Interviewer: The target is LYR motif-containing protein 2 from Chlamydomonadales, possibly a single domain of it: MPASPAQGLRHFIYRSQVLSVYRQFVRASRSLGNGPQRAELVREVRANFDAQKQVADLQAIKFHLSEARKRLEQLQNMLGLQR

The starting nanobody, numbered sequentially like the target: QVQLQESGGGLVQAGGSLRLSCAASGRTDGLYAMGWFRQAPGKEREFVTAIRWSDGRTNYADSVKGRFTISRDNAKNTAYLQMNSLKPEDTAVYYCAGLFLSGTFRPGQLLYWGQGTQVTVSS

Predicted complex (target, then binder):
Amino acid sequence: MPASPAQGLRHFIYRSQVLSVYRQFVRASRSLGNGPQRAELVREVRANFDAQKQVADLQAIKFHLSEARKRLEQLQNMLGLQR
Amino acid sequence: QVQLQESGGGLVQAGGSLRLSCAASGRTDGLYAMGWFRQAPGKEREFVTAIRWSDGRTNYADSVKGRFTISRDNAKNTAYLQMNSLKPEDTAVYYCAGLFLSGTFRPGQLLYWGQGTQVTVSS
């Protein structure tokens, strides 16, 4: 948990970037249609996003953001979606 | 829970061909897509190709289009990668990847990976 307004703002900015990547995962999942396969993917992605809300260390958040972008690219490629 | 068993790698001269196989076993009822990524020494793992299990739609990295062909055998839960006109820059460890969207949920993991198989293309 951030202890100061400046730390809180930086955490907010990075969490906003993580949320943006989460939204891109959800958008990519639309290619799965409206069924249990899409629901399962969205649940898995949400669980990963929710786990990152527990992280207070900025370097760990930056690492997670980099890894999430790699996973998004991998998913887009596996679904046939180009950048 | 799911195992991806790869085979078919090896050493080949430039211009040659190899065929890779990736067989999924265990709890495979959620198989949505299979494909390959590759990693050369000192480089990031990069996408090669994938095939959607339901309809066979394919996606290829630009660097392999026209030379590599992915196919599948639904009955065997197996994907095949035919690699033709191989070049030294294709030298890498090739990793099978599987996207499974049923029953087996692990936070932070979207893809299952095989053990990797070495492909070496000599000039």

Designer: All structures and outcomes here are computed predictions, not measurements.

Interviewer: What happens in the first trial, with G35L and F105P?

Designer: The pair ranks far worse than the starting design, our parent. In the parent, Gly35 in CDR1 grazes the target's Met78, and Phe105 in CDR3 rests against its Arg43, Glu44 and Ala47. The variant has no reliable pose, so I can only infer that leucine crowds Met78 or proline distorts the loop.

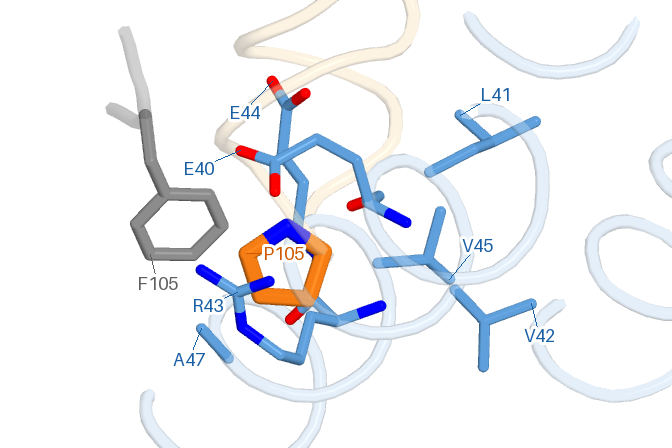
F105P, overlaid on the parent's pose near target Arg43, Glu44 and Ala47, with the old side chain gray, the new one orange and target residues blue. Only one of the repeated predictions is pictured each time, with dashes for its possible hydrogen bonds; the discussion ignores those that don't recur across predictions.

Interviewer: And G103R with L111F?

Designer: These are expected to help, and they become part of the parent. In CDR3, Phe111 keeps leucine's contacts with the target's Gln74 and Met78 and adds Leu75, so the larger ring may fill that greasy patch better. Gly103 only brushed the target's Glu40, while Arg103 sits near its like-charged Arg43. That looks unfavorable, as does losing Gly108's backbone hydrogen bond to target Arg71 and Phe105's packing on target Glu44. The ring is a plausible source of the gain, though it isn't tested alone.

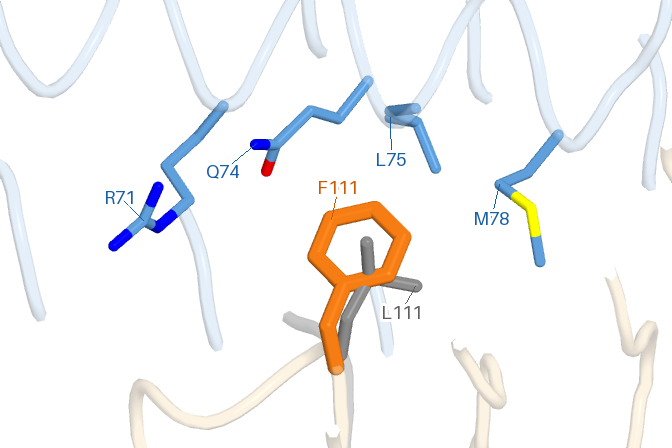
L111F beside target Gln74, Leu75 and Met78.

Interviewer: What about A50G, R106N and P107D?

Designer: They rank worse. Ala50 in CDR2 packs against the target's Met78, which glycine, lacking the methyl group, hardly reaches. The CDR3 replacements give up light contact with target Glu44. The binder's Phe47 and Arg52 gain packing, but its Leu99 also lets go of Met78, so poorer coverage of that methionine may contribute.

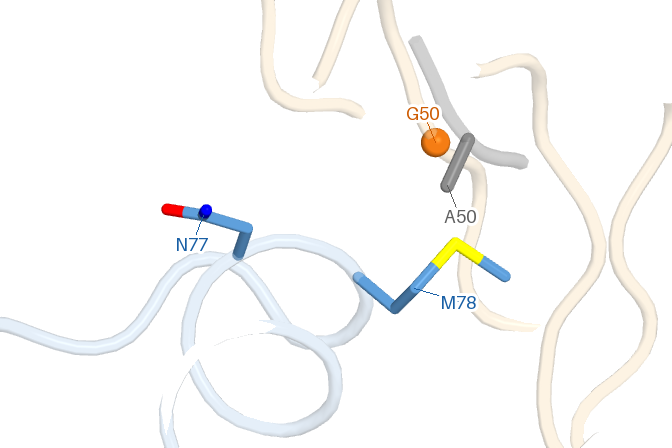
A50G beside target Asn77 and Met78.

Interviewer: How do L101M and S102Y fare in CDR3?

Designer: They are predicted to weaken binding. Met101 keeps leucine's packing on the target's Leu32 and Gln37 and adds a backbone hydrogen bond to Gln37. Tyr102 merely skims Gln37, as serine did Glu40. The cost may lie farther away, where Phe111 loses the target's Leu75 and framework Trp113 loses its Gln74.

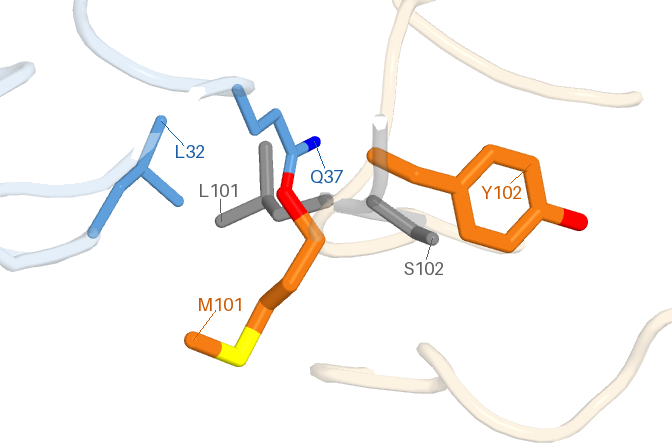
L101M and S102Y near target Leu32 and Gln37, with the parent overlaid on the new pose.

Interviewer: Next come Y32H, F105I and F111Y.

Designer: That combination is expected to hurt badly. Tyr32 in CDR1 spans the target's Leu32, Gln37 and Leu79, whereas histidine holds only Leu32. Ile105 loses a faint contact with target Glu44. Tyr111 keeps the target's Gln74 and hydrogen-bonds to its Leu75 backbone, but no longer packs on Leu75 or Met78. The polar groups seem a poor trade for hydrophobic contact.

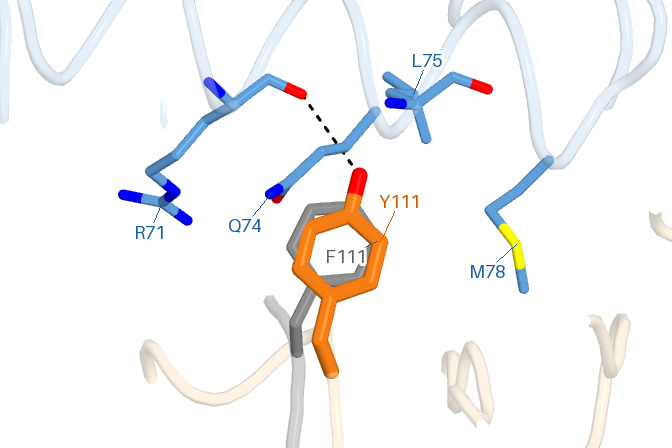
F111Y beside target Gln74, Leu75 and Met78.

Interviewer: And S102E with F111V?

Designer: The variant ranks worse. Valine has no lasting contact with the target, apparently being too short to reach Gln74, Leu75 and Met78 as the ring does. Glu102, like serine, only grazes the target's Glu40, but brings a matching negative charge. Added packing from the binder's Ala97 and Leu99 doesn't compensate.

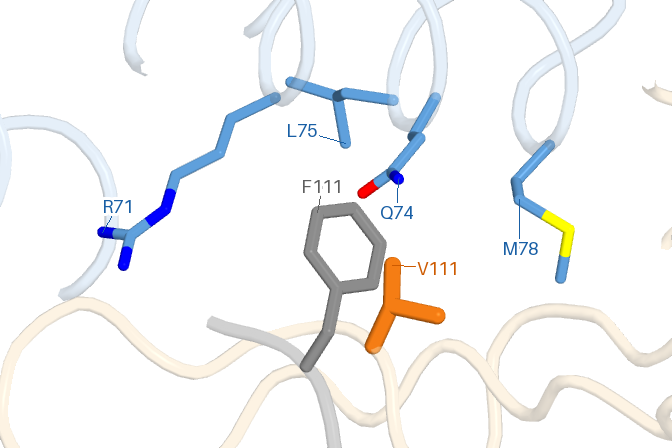
F111V beside target Gln74, Leu75 and Met78.

Interviewer: What do N59T and G108E do?

Designer: Predicted binding weakens sharply, and no convincing pose emerges. In the parent, Asn59 in CDR2 hydrogen-bonds to the backbone of target Asn77 and lies against Gly80, while Gly108 in CDR3 bonds through its backbone to target Glu44. Threonine may not reach, or the new glutamate may repel Glu44.

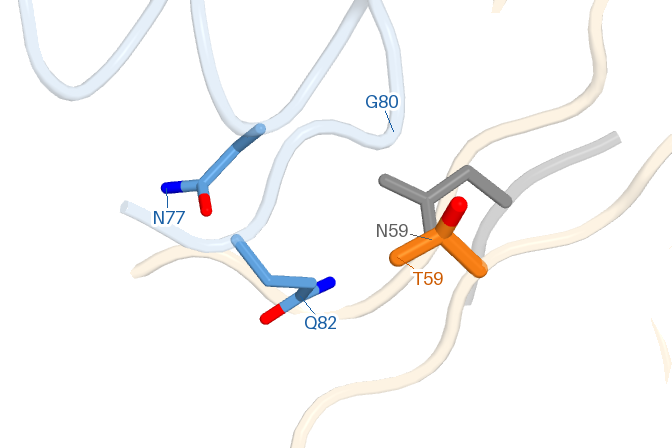
N59T near target Asn77 and Gly80.

Interviewer: How about Y32L with P107D?

Designer: The ranking is about level, so the parent stays. Leucine keeps tyrosine's contacts with the target's Leu32 and Gln37 but drops Leu79, which the binder's Arg52 picks up. Asp107 loses proline's light touch on target Glu44. The binder's Ala33 gains packing on Met78 as Phe111 loses it, and Leu101 leaves target Leu32. These shifts may roughly cancel.

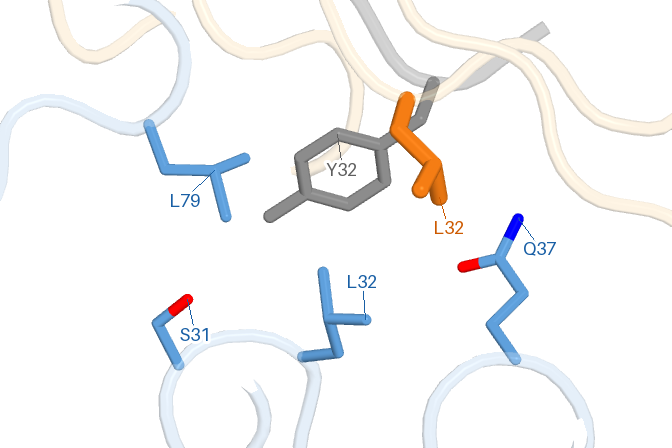
Y32L beside target Leu32, Gln37 and Leu79.

Interviewer: Then G35N, L99R and R106L?

Designer: They rank far worse, without a dependable pose. The parent's Leu99 in CDR3 sits on the target's Leu75 and Met78, where a buried charge would probably be costly. Asn35 also adds bulk near Met78, and Leu106 replaces an arginine that brushes target Glu44. I can't separate these effects.

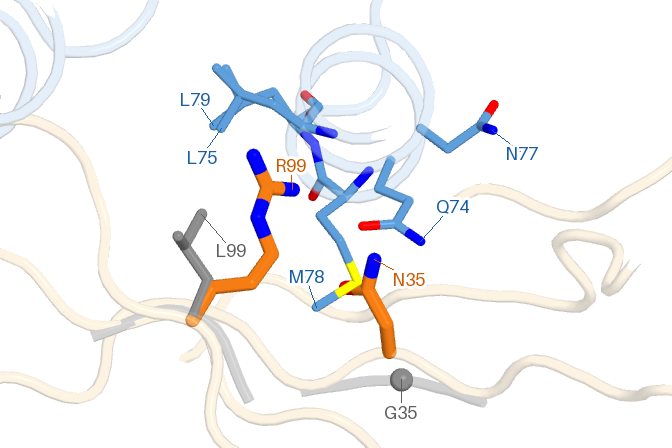
L99R and G35N, overlaid on the parent's pose near target Leu75, Met78 and Leu79.

Interviewer: What comes of L101I and R103N?

Designer: They are expected to hurt. Ile101 retains the target's Leu32 and Gln37 and adds Glu40. Asn103 removes the positive charge near target Arg43 and just grazes Glu40. Both sound harmless or useful, so the contacts don't explain the loss.

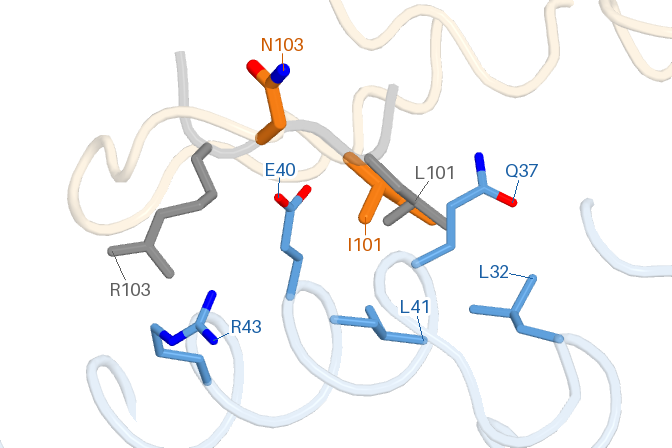
L101I and R103N near target Leu32, Gln37, Glu40 and Arg43.

Interviewer: And L101F with F111I?

Designer: Predicted binding is essentially unchanged. Phe101 keeps the target's Leu32 and swaps Gln37 for the greasier Leu41. Ile111 holds only Gln74 of the ring's former partners, while the binder's Ala97 and Leu99 gain target Met78 and Leu79, respectively. Hydrophobic contact elsewhere may make up for the smaller residue at 111.

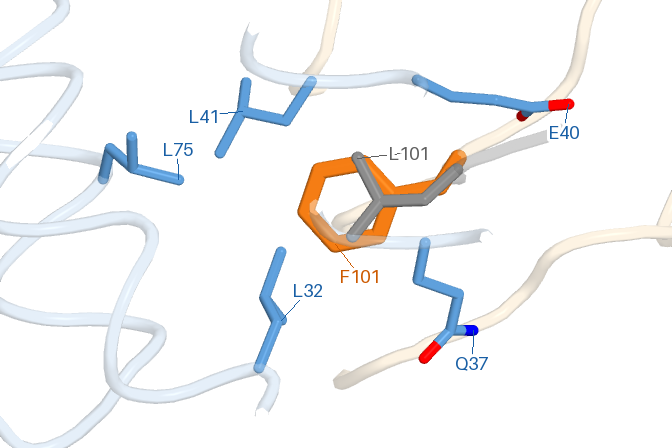
L101F beside target Leu32, Gln37 and Leu41.

Interviewer: What about A33S, S102G and F105A?

Designer: Together they are predicted to strengthen binding, and all are carried forward. Where alanine hardly met the target's Met78, Ser33 in CDR1 hydrogen-bonds to its backbone. Gly102 turns a glancing contact with target Glu40 into a backbone hydrogen bond. Ala105 gives up only a faint touch on target Glu44. The binder's Ala97, Leu99 and Leu110 gain packing, though Asn59 leaves target Gly80. Smaller residues may let CDR3 settle against the helix, but the credit belongs to the set.

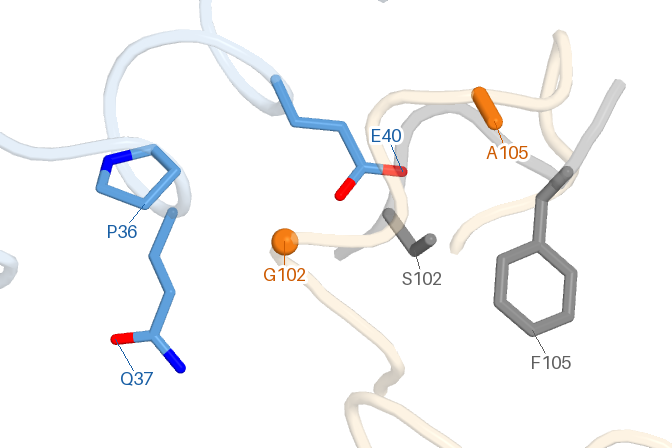
S102G and F105A with target Pro36, Gln37 and Glu40.

Interviewer: How do D55S and T104S compare with that parent?

Designer: They rank about the same and aren't kept. Position 55 in CDR2 has no steady contact either way. Ser104 makes a backbone hydrogen bond to the target's Arg43 that threonine lacked, but Leu99 loses target Leu75. An extra hydrogen bond needn't bring a net gain.

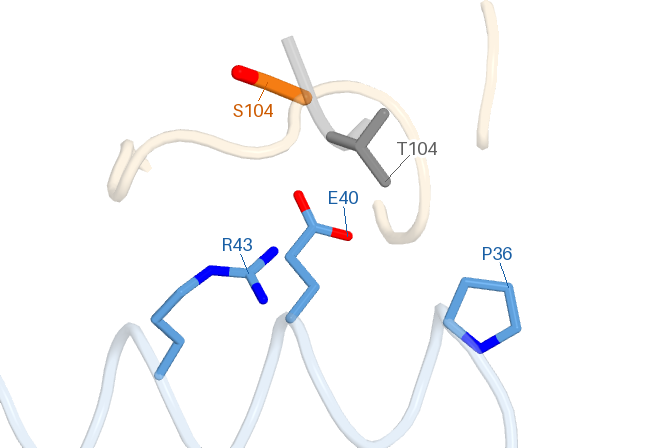
T104S near target Glu40 and Arg43.

Interviewer: Now Y32T, L101Y and P107V?

Designer: These rank worse. Thr32 loses tyrosine's packing and only skims the target's Leu79. Tyr101 keeps target Leu32 but not Gln37, and Val107 leaves target Glu44. Leu99 also comes off Met78, and Gly102 loses its bond to Glu40. Despite new contacts from the binder's Arg52, Asn59 and Leu110, the grip around target Leu32 and Gln37 seems to loosen.

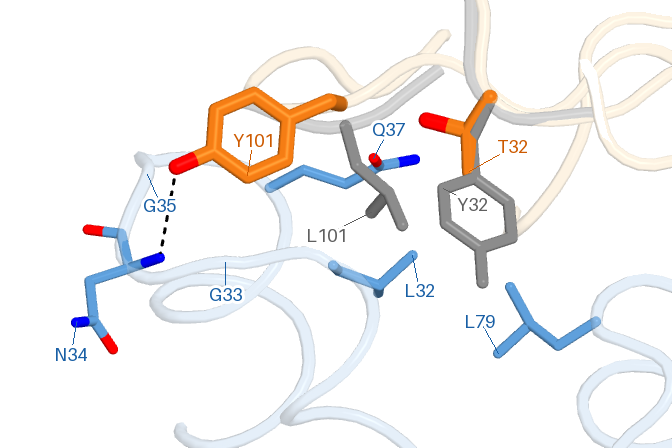
L101Y and Y32T near target Leu32, Gln37 and Leu79, with the parent overlaid on the new pose.

Interviewer: And G35L, L99I and G102W?

Designer: They are expected to hurt greatly, and the pose is uncertain. In the parent, Leu99 covers the target's Leu75, Met78 and Leu79, Gly102 bonds to Glu40, and Gly35 lies near Met78. Isoleucine's branching or tryptophan's bulk could interfere, though enlarging residue 35 is a recurring suspect.

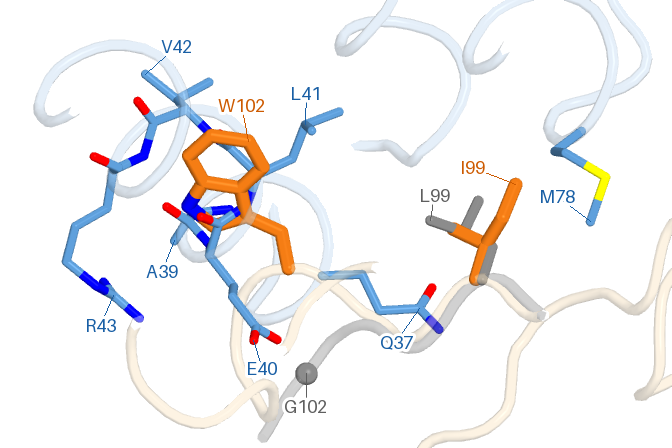
G102W and L99I, overlaid on the parent's pose near target Glu40 and Met78.

Interviewer: What happens with G102R and R103G?

Designer: The swap ranks better and becomes the parent. Both positions bond through their backbones to the target's Glu40, before and after. Their neighbors add backbone hydrogen bonds, Leu101 to target Gln37 and Thr104 to target Arg43. Moving the arginine may ease repulsion from Arg43, or glycine at 103 may let the loop fit more closely. Evidently 102 needn't be small.

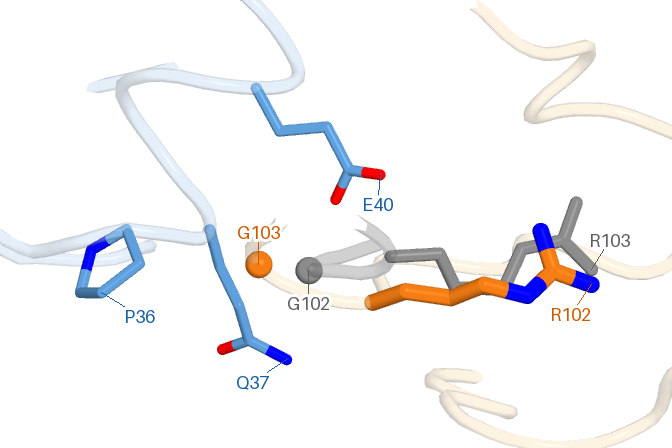
G102R and R103G near target Pro36, Gln37 and Glu40.

Interviewer: And S33N, G35L and L101M?

Designer: Predicted binding is much weaker, with no trustworthy pose. The parent's Ser33 bonds to and packs on the target's Met78, with Gly35 close by, and Leu101 holds target Leu32 and Gln37. Larger residues at 33 and 35 may crowd Met78, though Met101 could contribute too.

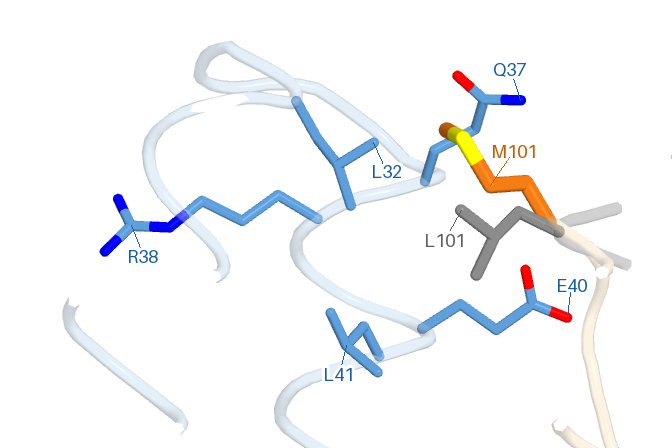
L101M, overlaid on the parent's pose near target Leu32 and Gln37.

Interviewer: Which design comes out best overall?

Designer: The one from the arginine and glycine swap. It ranks far better than the start, has a confidently predicted interface, and carries the net replacements A33S, S102R, F105A and L111F: QVQLQESGGGLVQAGGSLRLSCAASGRTDGLYSMGWFRQAPGKEREFVTAIRWSDGRTNYADSVKGRFTISRDNAKNTAYLQMNSLKPEDTAVYYCAGLFLRGTARPGQLFYWGQGTQVTVSS

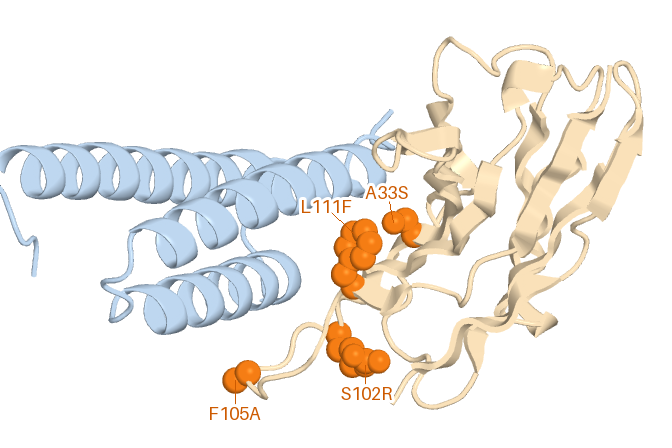
The whole final complex, with the target pale blue, the binder pale orange and side chains that differ from the start as orange spheres.

Interviewer: So what does this target want from a binder?

Designer: The predictions favor a hydrophobic cradle for the target's Met78 and its neighbors Gln74, Leu75 and Leu79, built from the binder's Phe37, Ala97, Leu99, Phe111 and Trp113, with Phe47 against target Asn77. They favor a small hydrogen-bonding residue at binder position 33, and sizeable, largely nonpolar side chains at 32 and 101 to cover target Leu32.

Along the target's other contacted helix, they favor CDR3 backbone hydrogen bonds to Gln37, Glu40, Arg43 and Glu44, with arginine at 102, glycine at 103 and 108, and Leu110 packed alongside. Alanine suffices at 105.

They disfavor anything larger than glycine at 35, a charge at 99, valine or tyrosine at 111, and acidic residues at 102 or 108. Each of those appears only alongside other replacements, so these cautions remain inferences.